# Minibinder design against a methylated-DNA--protein-cysteine methyltransferase

The target was a methylated-DNA--protein-cysteine methyltransferase from Actinomycetota, a type of enzyme that repairs alkylated guanine in DNA. The site spanned its N-terminal helices, their adjoining loops and a nearby patch ending in a short strand. All structures and outcomes here were computed, and none was measured.

Target sequence, possibly one domain of the protein: MSDALLAELTLGPPIEAGAHAAATASALARADREGLVEVALAHQDSPIGVLTLAATSAGLVRVGFPREHDTMADELAVELSPRVVELPKRLDRVRRQLDEYFAGRRRDFDLDVDLRLARGFRRTVLERLYEDVGYGQTRSYLELAAMAGSPRASRAVGSAMATNPVPIVVPCHRVLRTGGALGGYGGGLDVKRWLLALEGAGGQLPFDGSGGAQPSFEARSS

Starting binder, 64 residues in three helices: LSLFSGNEGSDEELFEFLEPLIWSVIENHNRNLFEFVFDIAKKYAKGPELVKALERIGERFFGL

Backbone model:
């Protein structure tokens, strides 16, 4: 590569905005076809704020609540690969199913989930939660501990819920304290209440997800 | 047919592929896209020139 190429990269002329946008989109599509995109990101408007979504070739690897918007890409670059890029097309199926879920039209996700960010017992707990705790159902932390094969490990189940990389799709909002108290939630208790109310879970009446006369949501740090 | 399979591809072809992404990095100050492009260049560039140019872009636009 010549010294002239180096100068061109640092001083290169602008191109027309439309031609540049098309060339950028074409280059990203080619990068995707060449297997160069290891982590694809997209953003999703939702009734609980803007979600950030990430997928690998194995599936949905992370869902970030609105407070994670500015940090999630950098975290994934360290945890998984520096080849993290916004490529919404790879998330189209995930985004469509989340839209349907929030609208009250979908109860079960038909998505590949990549749980590589969870290890050991935490991963086992998340697998049991995803497979066995359905829409509108709840379990206690203690019940989920038993389901995961360690009936006395309810504190470790709490840690698995707090570190769930794929909330909503892996439904940690469906895990309550014995007696029905909420416990904690990574997205904040208002979000947990909202999701339970959408599903008609934990003694709440279901609603269609329109957001009109439904319970108000305010973002709160937990 | 892949640019990134075997011994095919030149640094000129790699630059032609990355160039639109590099312009988007510069135009939009897109740090994540910069890291993406830089990692590809570090892995696939055969000579030092593209990587050196990207190092300068990283310094100028991101303080790296």
């Amino acid at each position: 590569m010549s010294d002239a190429l180096l100068a061109e990269l640092t001083l290169g002329p602008p191109i027309e905005a439309g031609a540049h946008a098309a060339a950028t989109a074409s280059a990203l599509a080619r990068a995707d076809r060449e297997g160069l995109v290891e982590v694809a990101l997209a953003h999703q408007d939702s009734p609980i704020g803007v979600l950030t979504l990430a997928a690998t070739s194995a599936g949905l690897v992370r869902v970030g609540f609105p407070r994670e918007h500015d940090t999630m890409a950098d975290e994934l670059a360290v945890e998984l690969s520096p080849r993290v890029v916004e490529l919404p097309k790879r998330l189209d199926r995930v985004r469509r199913q989340l839209d349907e879920y929030f609208a009250g039209r979908r109860r079960d996700f038909d998505l590949d989930v990549d749980l590589r960010l969870a290890r050991g017992f935490r991963r086992t707990v998340l697998e049991r939660l995803y497979e066995d705790v359905g829409y509108g159902q709840t379990r206690s932390y203690l019940e989920l501990a038993a389901m995961a094969g360690s009936p006395r490990a309810s504190r470790a189940v709490g840690s698995a819920m707090a570190t769930n990389p794929v909330p909503i799709v892996v439904p940690c909002h469906r895990v309550l304290r014995t007696g029905g108290a909420l416990g904690g939630y990574g997205g904040g208790l208002d979000v947990k209440r909202w999701l339970l109310a959408l599903e008609g879970a934990g003694g709440q009446l279901p609603f269609d997800g329109s957001g009109g006369a439904q319970p108000s949501f305010e973002a709160r740090s937990s | 047919l892949s640019l990134f399979s075997g011994n095919e591809g030149s640094d000129e072809e790699l630059f032609e592929f990355l160039e639109p992404l590099i312009w988007s990095v510069i135009e939009n100050h897109n740090r994540n896209l910069f890291e993406f492009v830089f990692d590809i260049a570090k892995k696939y560039a055969k000579g030092p020139e593209l990587v050196k140019a990207l190092e300068r872009i990283g310094e100028r636009f991101f303080g790296l």

In the starting model, binder helix 1 lay against the target's N-terminal helices, from L5 to A31. Helix 2 covered target L36, V37 and the stretch from P82 to V85, while helix 3 reached target M1 and S2. Each design was made from the best one so far, called the reference, and compared with it. Mutations always name binder residues.

## The rim and the target's N-terminus

E27K/K43R came out level with the reference in the prediction. Binder E27 had hydrogen-bonded to target H20, whereas lysine only grazed target A17. Arginine at 43 kept a positive charge beside target R83, leaving any repulsion in place. Neither mutation was kept.

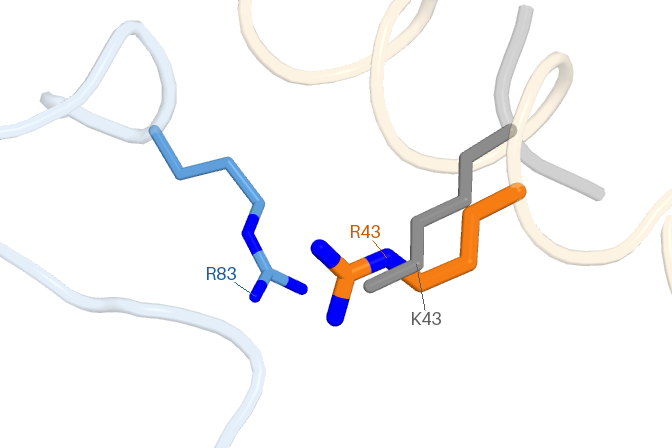
K43R beside target R83, with the old side chain in gray, the new one in orange and target residues in blue. In every panel, a dashed line is a polar contact in that particular model; the text goes by what most predictions agree on, which may be fewer bonds.

F4Y/F15Y/L50E was a far poorer predicted binder. Tyrosine at 4 preserved the contacts with target E34 and L36, and position 50 remained marginal to target M1. Binder F15, however, had rested against target L5 and L9, and tyrosine shifted toward M1 and S2, hydrogen-bonding to the latter. Both this ring and binder I22 lost target L9. Uncovering that leucine may have been costly, though no mutation was tested alone.

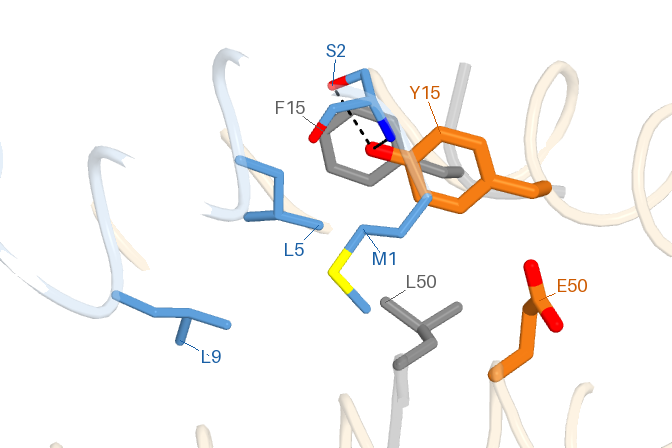
F15Y and L50E with target M1, S2, L5 and L9.

S24D/R56Q was neither a better nor a poorer predicted binder. Serine had only brushed target H20 and T24, while aspartate hydrogen-bonded to T24. Glutamine at 56 settled against target L6, which arginine had scarcely reached. The added contacts brought no net gain, and the starting design remained the reference.

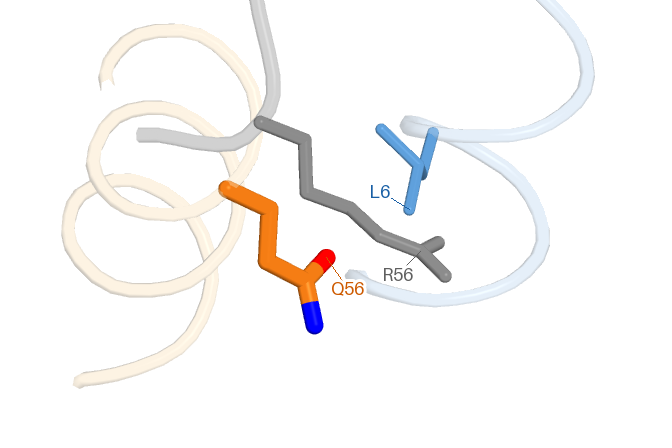
R56Q next to target L6.

## The central face of helices 1 and 2

L21D/W23T/F36W fell far behind in the prediction. It could not be placed reliably on the target, so only the old contacts offered clues. Binder L21 had lain against target T24, A27 and L28, W23 against P13, and F36 among A31, L36, V37, R83 and V85. A charge on a mostly nonpolar surface, a lost ring or an oversized one could each have been responsible.

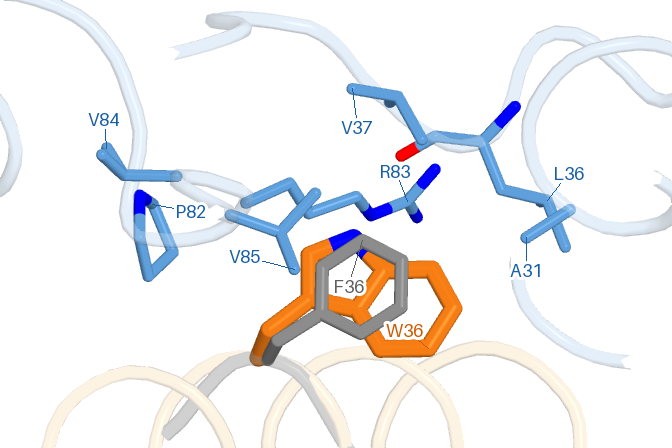
F36W, laid onto the earlier design's pose, among target A31, L36, V37 and P82 to V85.

N32E/Y44V/R60V was also a much poorer predicted binder, with no dependable placement. Binder N32 had hydrogen-bonded to target D74, so glutamate may have set two negative charges together. Valine offered less reach than Y44 for covering target L36, while R60 had made only glancing contact with target T10.

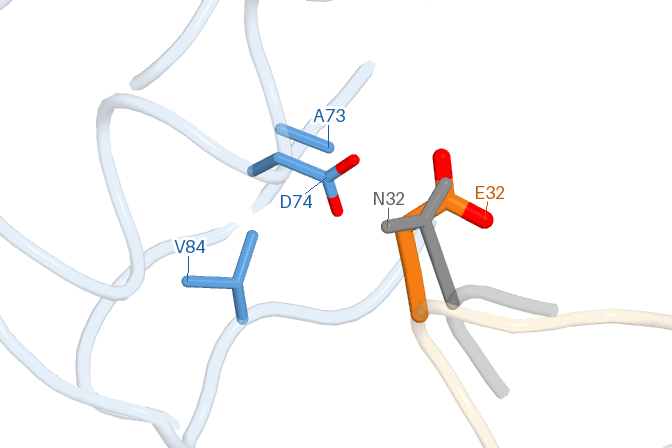
N32E near target A73, D74 and V84.

## The polar flanks of helices 1 and 2

E19K/S24E came out ahead in the prediction and became the reference. Binder E19 had held no steady contact, but lysine formed a salt bridge with target E8. Glutamate at 24 rested against target T24 and hydrogen-bonded to H20, a bond the shorter aspartate had not made. Binder W23 also gained a hydrogen bond to the backbone of target L9, although E16 now sat near the like-charged target E8. Both new side chains suited their neighbours, and their shares of the gain could not be separated.

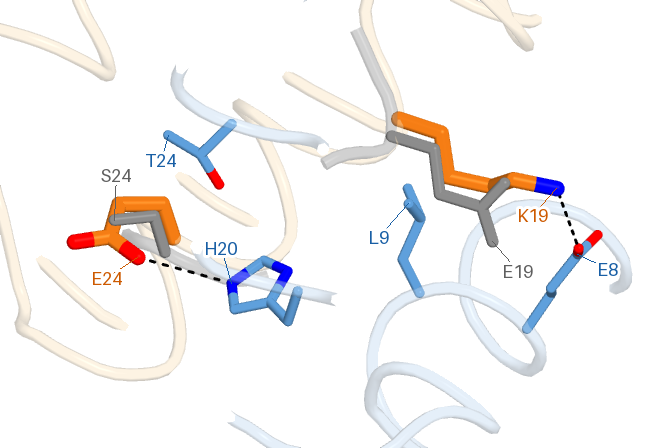
S24E and E19K with target E8, L9, H20 and T24.

K19P/L21N/K43Q was a far poorer predicted binder, and its position on the target was uncertain. Proline removed the charge that paired with target E8 and probably disturbed helix 1. Asparagine put a polar group where leucine had met target T24, A27 and L28. Any relief from removing the positive charge beside target R83 was hidden.

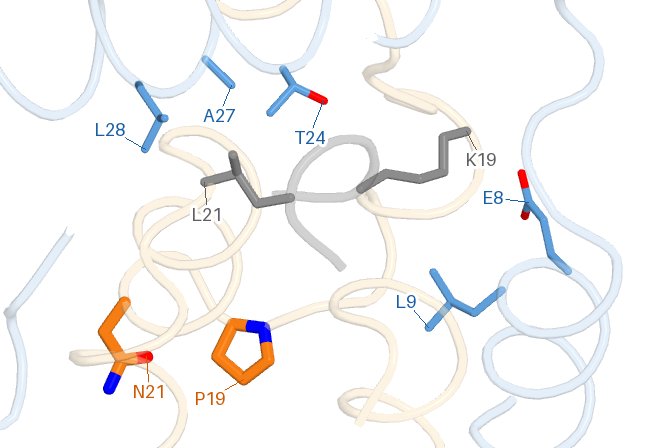
L21N and K19P, laid onto the earlier design's pose, with target E8, L9, T24, A27 and L28.

N30K/E35R/E49D was a better predicted binder and was carried forward as the reference. Binder E35 had hardly reached target P82, whereas arginine lay along A77 and P82 and formed a salt bridge with D74, which lost its hydrogen bond to binder N32. Position 30 had no steady contact before or after. Aspartate at 49 stayed against target M1 and S2 but gave up glutamate's hydrogen bonds to S2. E35R was therefore the likeliest source of the gain, though it was not isolated.

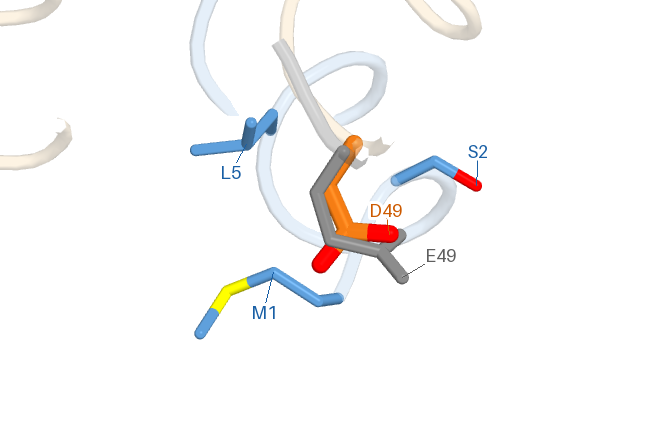
E49D with target M1, S2 and L5.

I26R/D39S came out behind in the prediction. Isoleucine had covered target L9, while arginine moved to T10 and hydrogen-bonded to its backbone. Serine at 39 still touched target P82 and R83 but lost aspartate's salt bridge to R83. The new hydrogen bond apparently did not repay those losses.

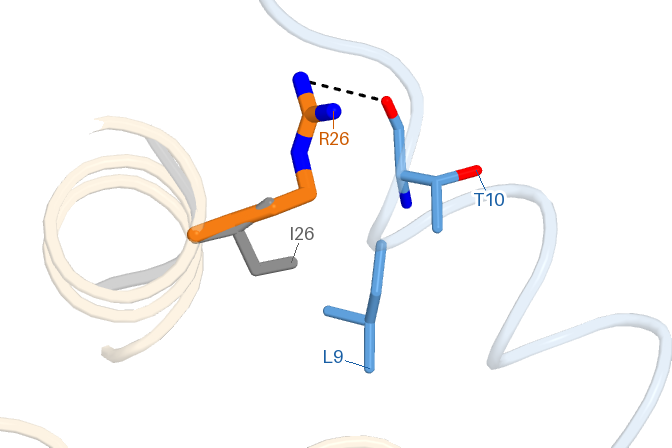
I26R beside target L9 and T10.

## The binder's N-terminal loop and the surface around target L36

L3P/I26R/D39S was likewise a poorer predicted binder than the reference. Arginine at 26 bonded to the backbone of target L9 and T10, and the salt bridge to target R83 was again missing. Binder L3 had only skimmed target R30, whereas proline made a backbone hydrogen bond to it and leaned on E34. Binder E13 paired with R30 too, but binder S2 and F4 lost target E34. The rearranged loop did not rescue the other two mutations.

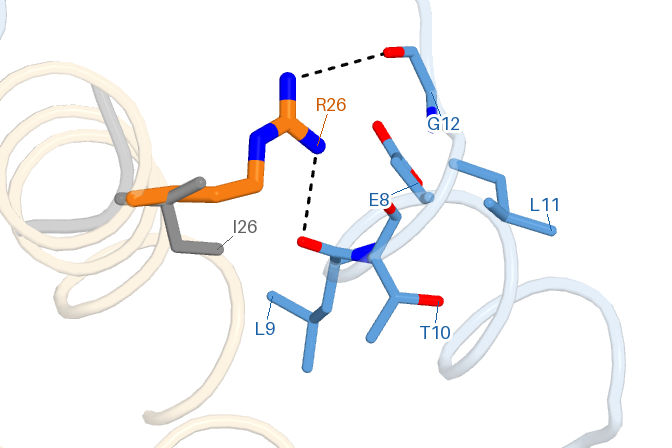
I26R along target E8, L9, T10, L11 and G12.

L3P/E27R left predicted binding about the same and was not kept. Proline again came with contacts gained at target R30 and those of binder S2 and F4 lost at E34, suggesting an even trade. Position 27 exchanged glutamate's contact with target P13 for arginine's with H20, and so tolerated a positive charge here as well.

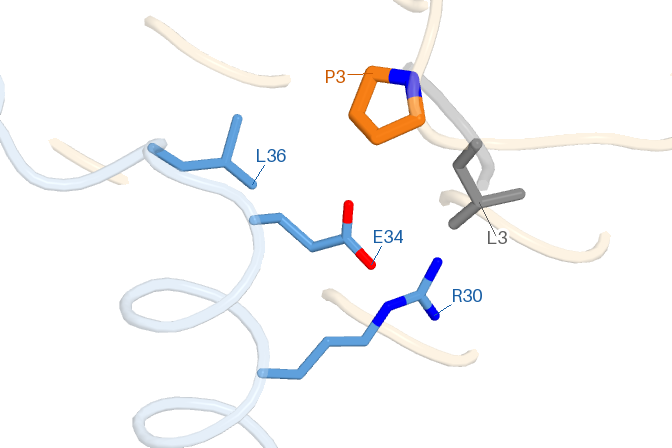
L3P with target R30, E34 and L36.

L3Y/Y44F tied with the reference in the prediction and was set aside. Tyrosine at 3 made a backbone hydrogen bond to target E34, while binder S2 lost its bond there and F4 moved from target E34 and L36 to R30. Phenylalanine at 44 covered target L36 as tyrosine had, so the hydroxyl seemed dispensable.

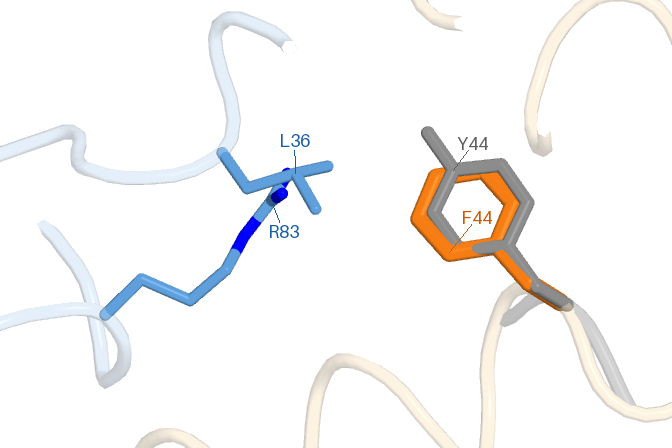
Y44F with target L36 and R83.

S2L/F17Q/Y44E was a poorer predicted binder. Leucine at 2 lost serine's hydrogen bond to target E34. Binder F17 had spanned target A27, R30, A31 and L36, but glutamine only brushed the first two. Glutamate at 44 left target L36 and scarcely reached R83. Since other designs had lost the serine bond without harm, removing the aromatic cover from target L36 was the more plausible cause.

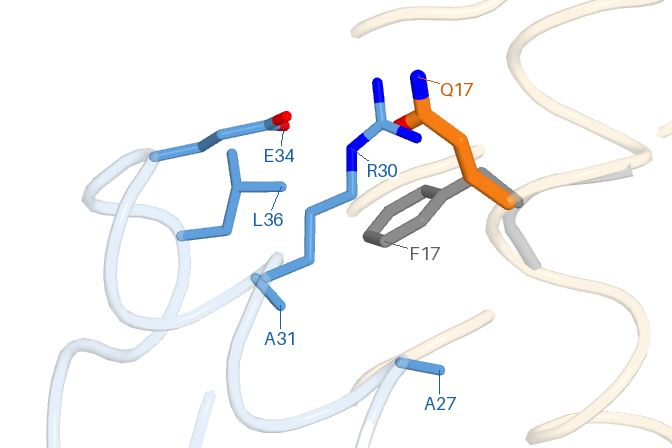
F17Q with target A27, R30, A31, E34 and L36.

## The surfaces around target L9 and V85

I22E/N32S dropped far behind in the prediction and yielded no trustworthy complex. Binder I22 had sat against target L9, a poor setting for a carboxylate. N32 was by then only loosely in contact with target A73, D74 and V84, which made I22E the stronger suspect.

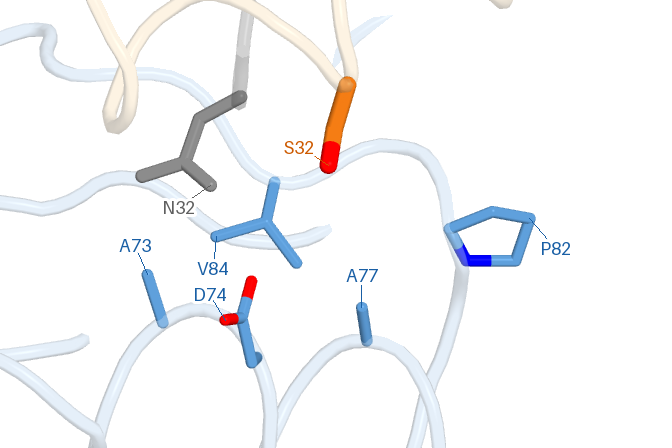
N32S near target A73, D74, A77, P82 and V84.

L3Y/F36N was a much poorer predicted binder, again without a reliable placement. L3Y had been tolerated alongside Y44F, which pointed to F36N. A small polar amide would probably leave exposed much of the surface that phenylalanine had covered around target A31, L36, V37, R83 and V85.

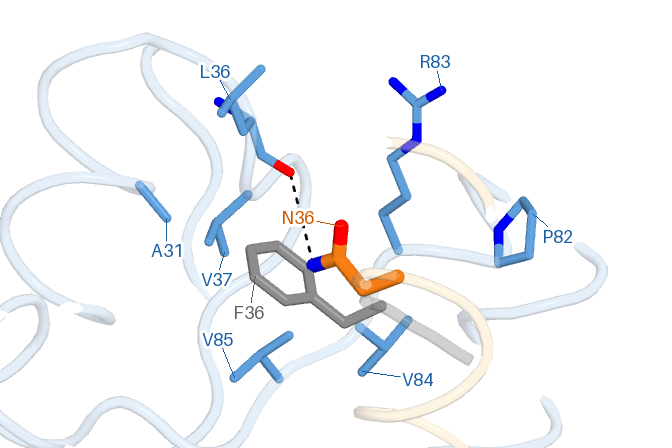
F36N among target A31, L36, V37 and P82 to V85.

W23F/N32M/L33F came out even in the prediction, leaving the reference unchanged. Phenylalanine at 23 lost tryptophan's hydrogen bond to the backbone of target L9 and its contact with P14, but kept L9, G12 and P13 and added H20. Methionine at 32 extended to target L41 and V84 to E86. Phenylalanine at 33 met target T24, L28 and V85, where leucine had made little contact. Binder L21 and E24 lost target T24, however, and binder I57 lost target L9, so gains and losses may have cancelled.

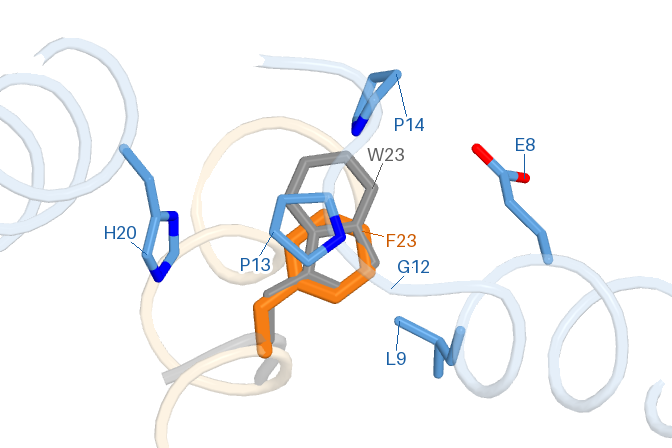
W23F with target E8, L9, G12, P13, P14 and H20.

W23Y/F36I/Y44K came out far behind in the prediction. Tyrosine at 23 lost the backbone hydrogen bond but otherwise resembled tryptophan in its contacts, adding target H20. Isoleucine at 36 kept target R83 and V85 but lost A31, L36 and V37. Lysine at 44 left L36 for a salt bridge with target E34. Binder F17 also lost target L36, and binder S2 and R35 lost their bonds to target E34 and D74. Exposure of the nonpolar patch around L36 was the likeliest explanation.

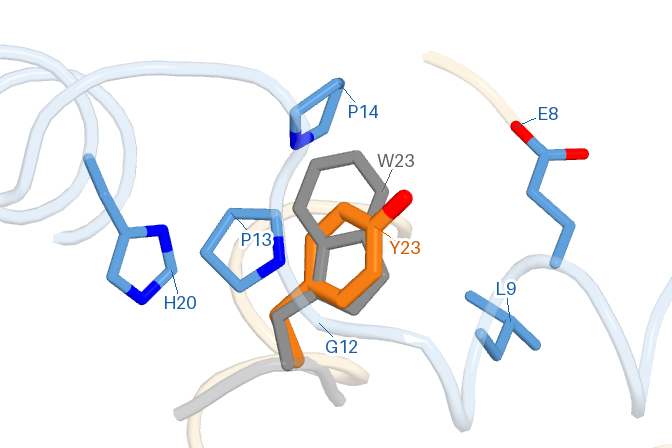
W23Y with target E8, L9, G12, P13, P14 and H20.

## What the predictions favored

The best design carried E19K/S24E/N30K/E35R/E49D. It was a better predicted binder than the start, with a confidently modelled interface.

Final sequence: LSLFSGNEGSDEELFEFLKPLIWEVIENHKRNLFRFVFDIAKKYAKGPDLVKALERIGERFFGL

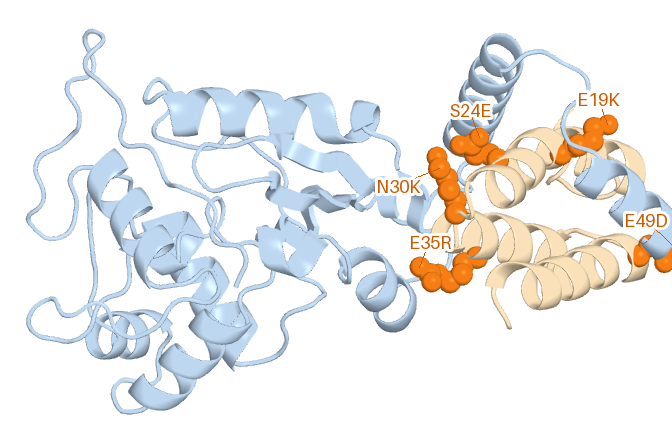
The final complex, with the target in pale blue, the binder in pale orange and side chains that differ from the start as orange spheres.

Because mutations came in groups, the preferences at single positions were inferences. The predictions favored nonpolar cover in three places: binder F15, I22 and I26 over target L9, binder L21 against target A27 and L28, and binder F17, F36 and an aromatic residue at 44 around target L36. Every design replacing F36, whether with a larger, branched or polar side chain, fell far behind. Binder position 23 appeared to suit an aromatic ring beside target P13.

Around that core, the predictions favored complementary polar side chains: binder K19 for target E8, E24 for H20, R35 for D74 and D39 for R83. Binder positions 3 and 27 tolerated variety, but extra contacts alone did not ensure a gain. The changes to avoid were polar or charged side chains at the nonpolar positions, proline within helix 1, and giving up hydrophobic cover for a new hydrogen bond or salt bridge.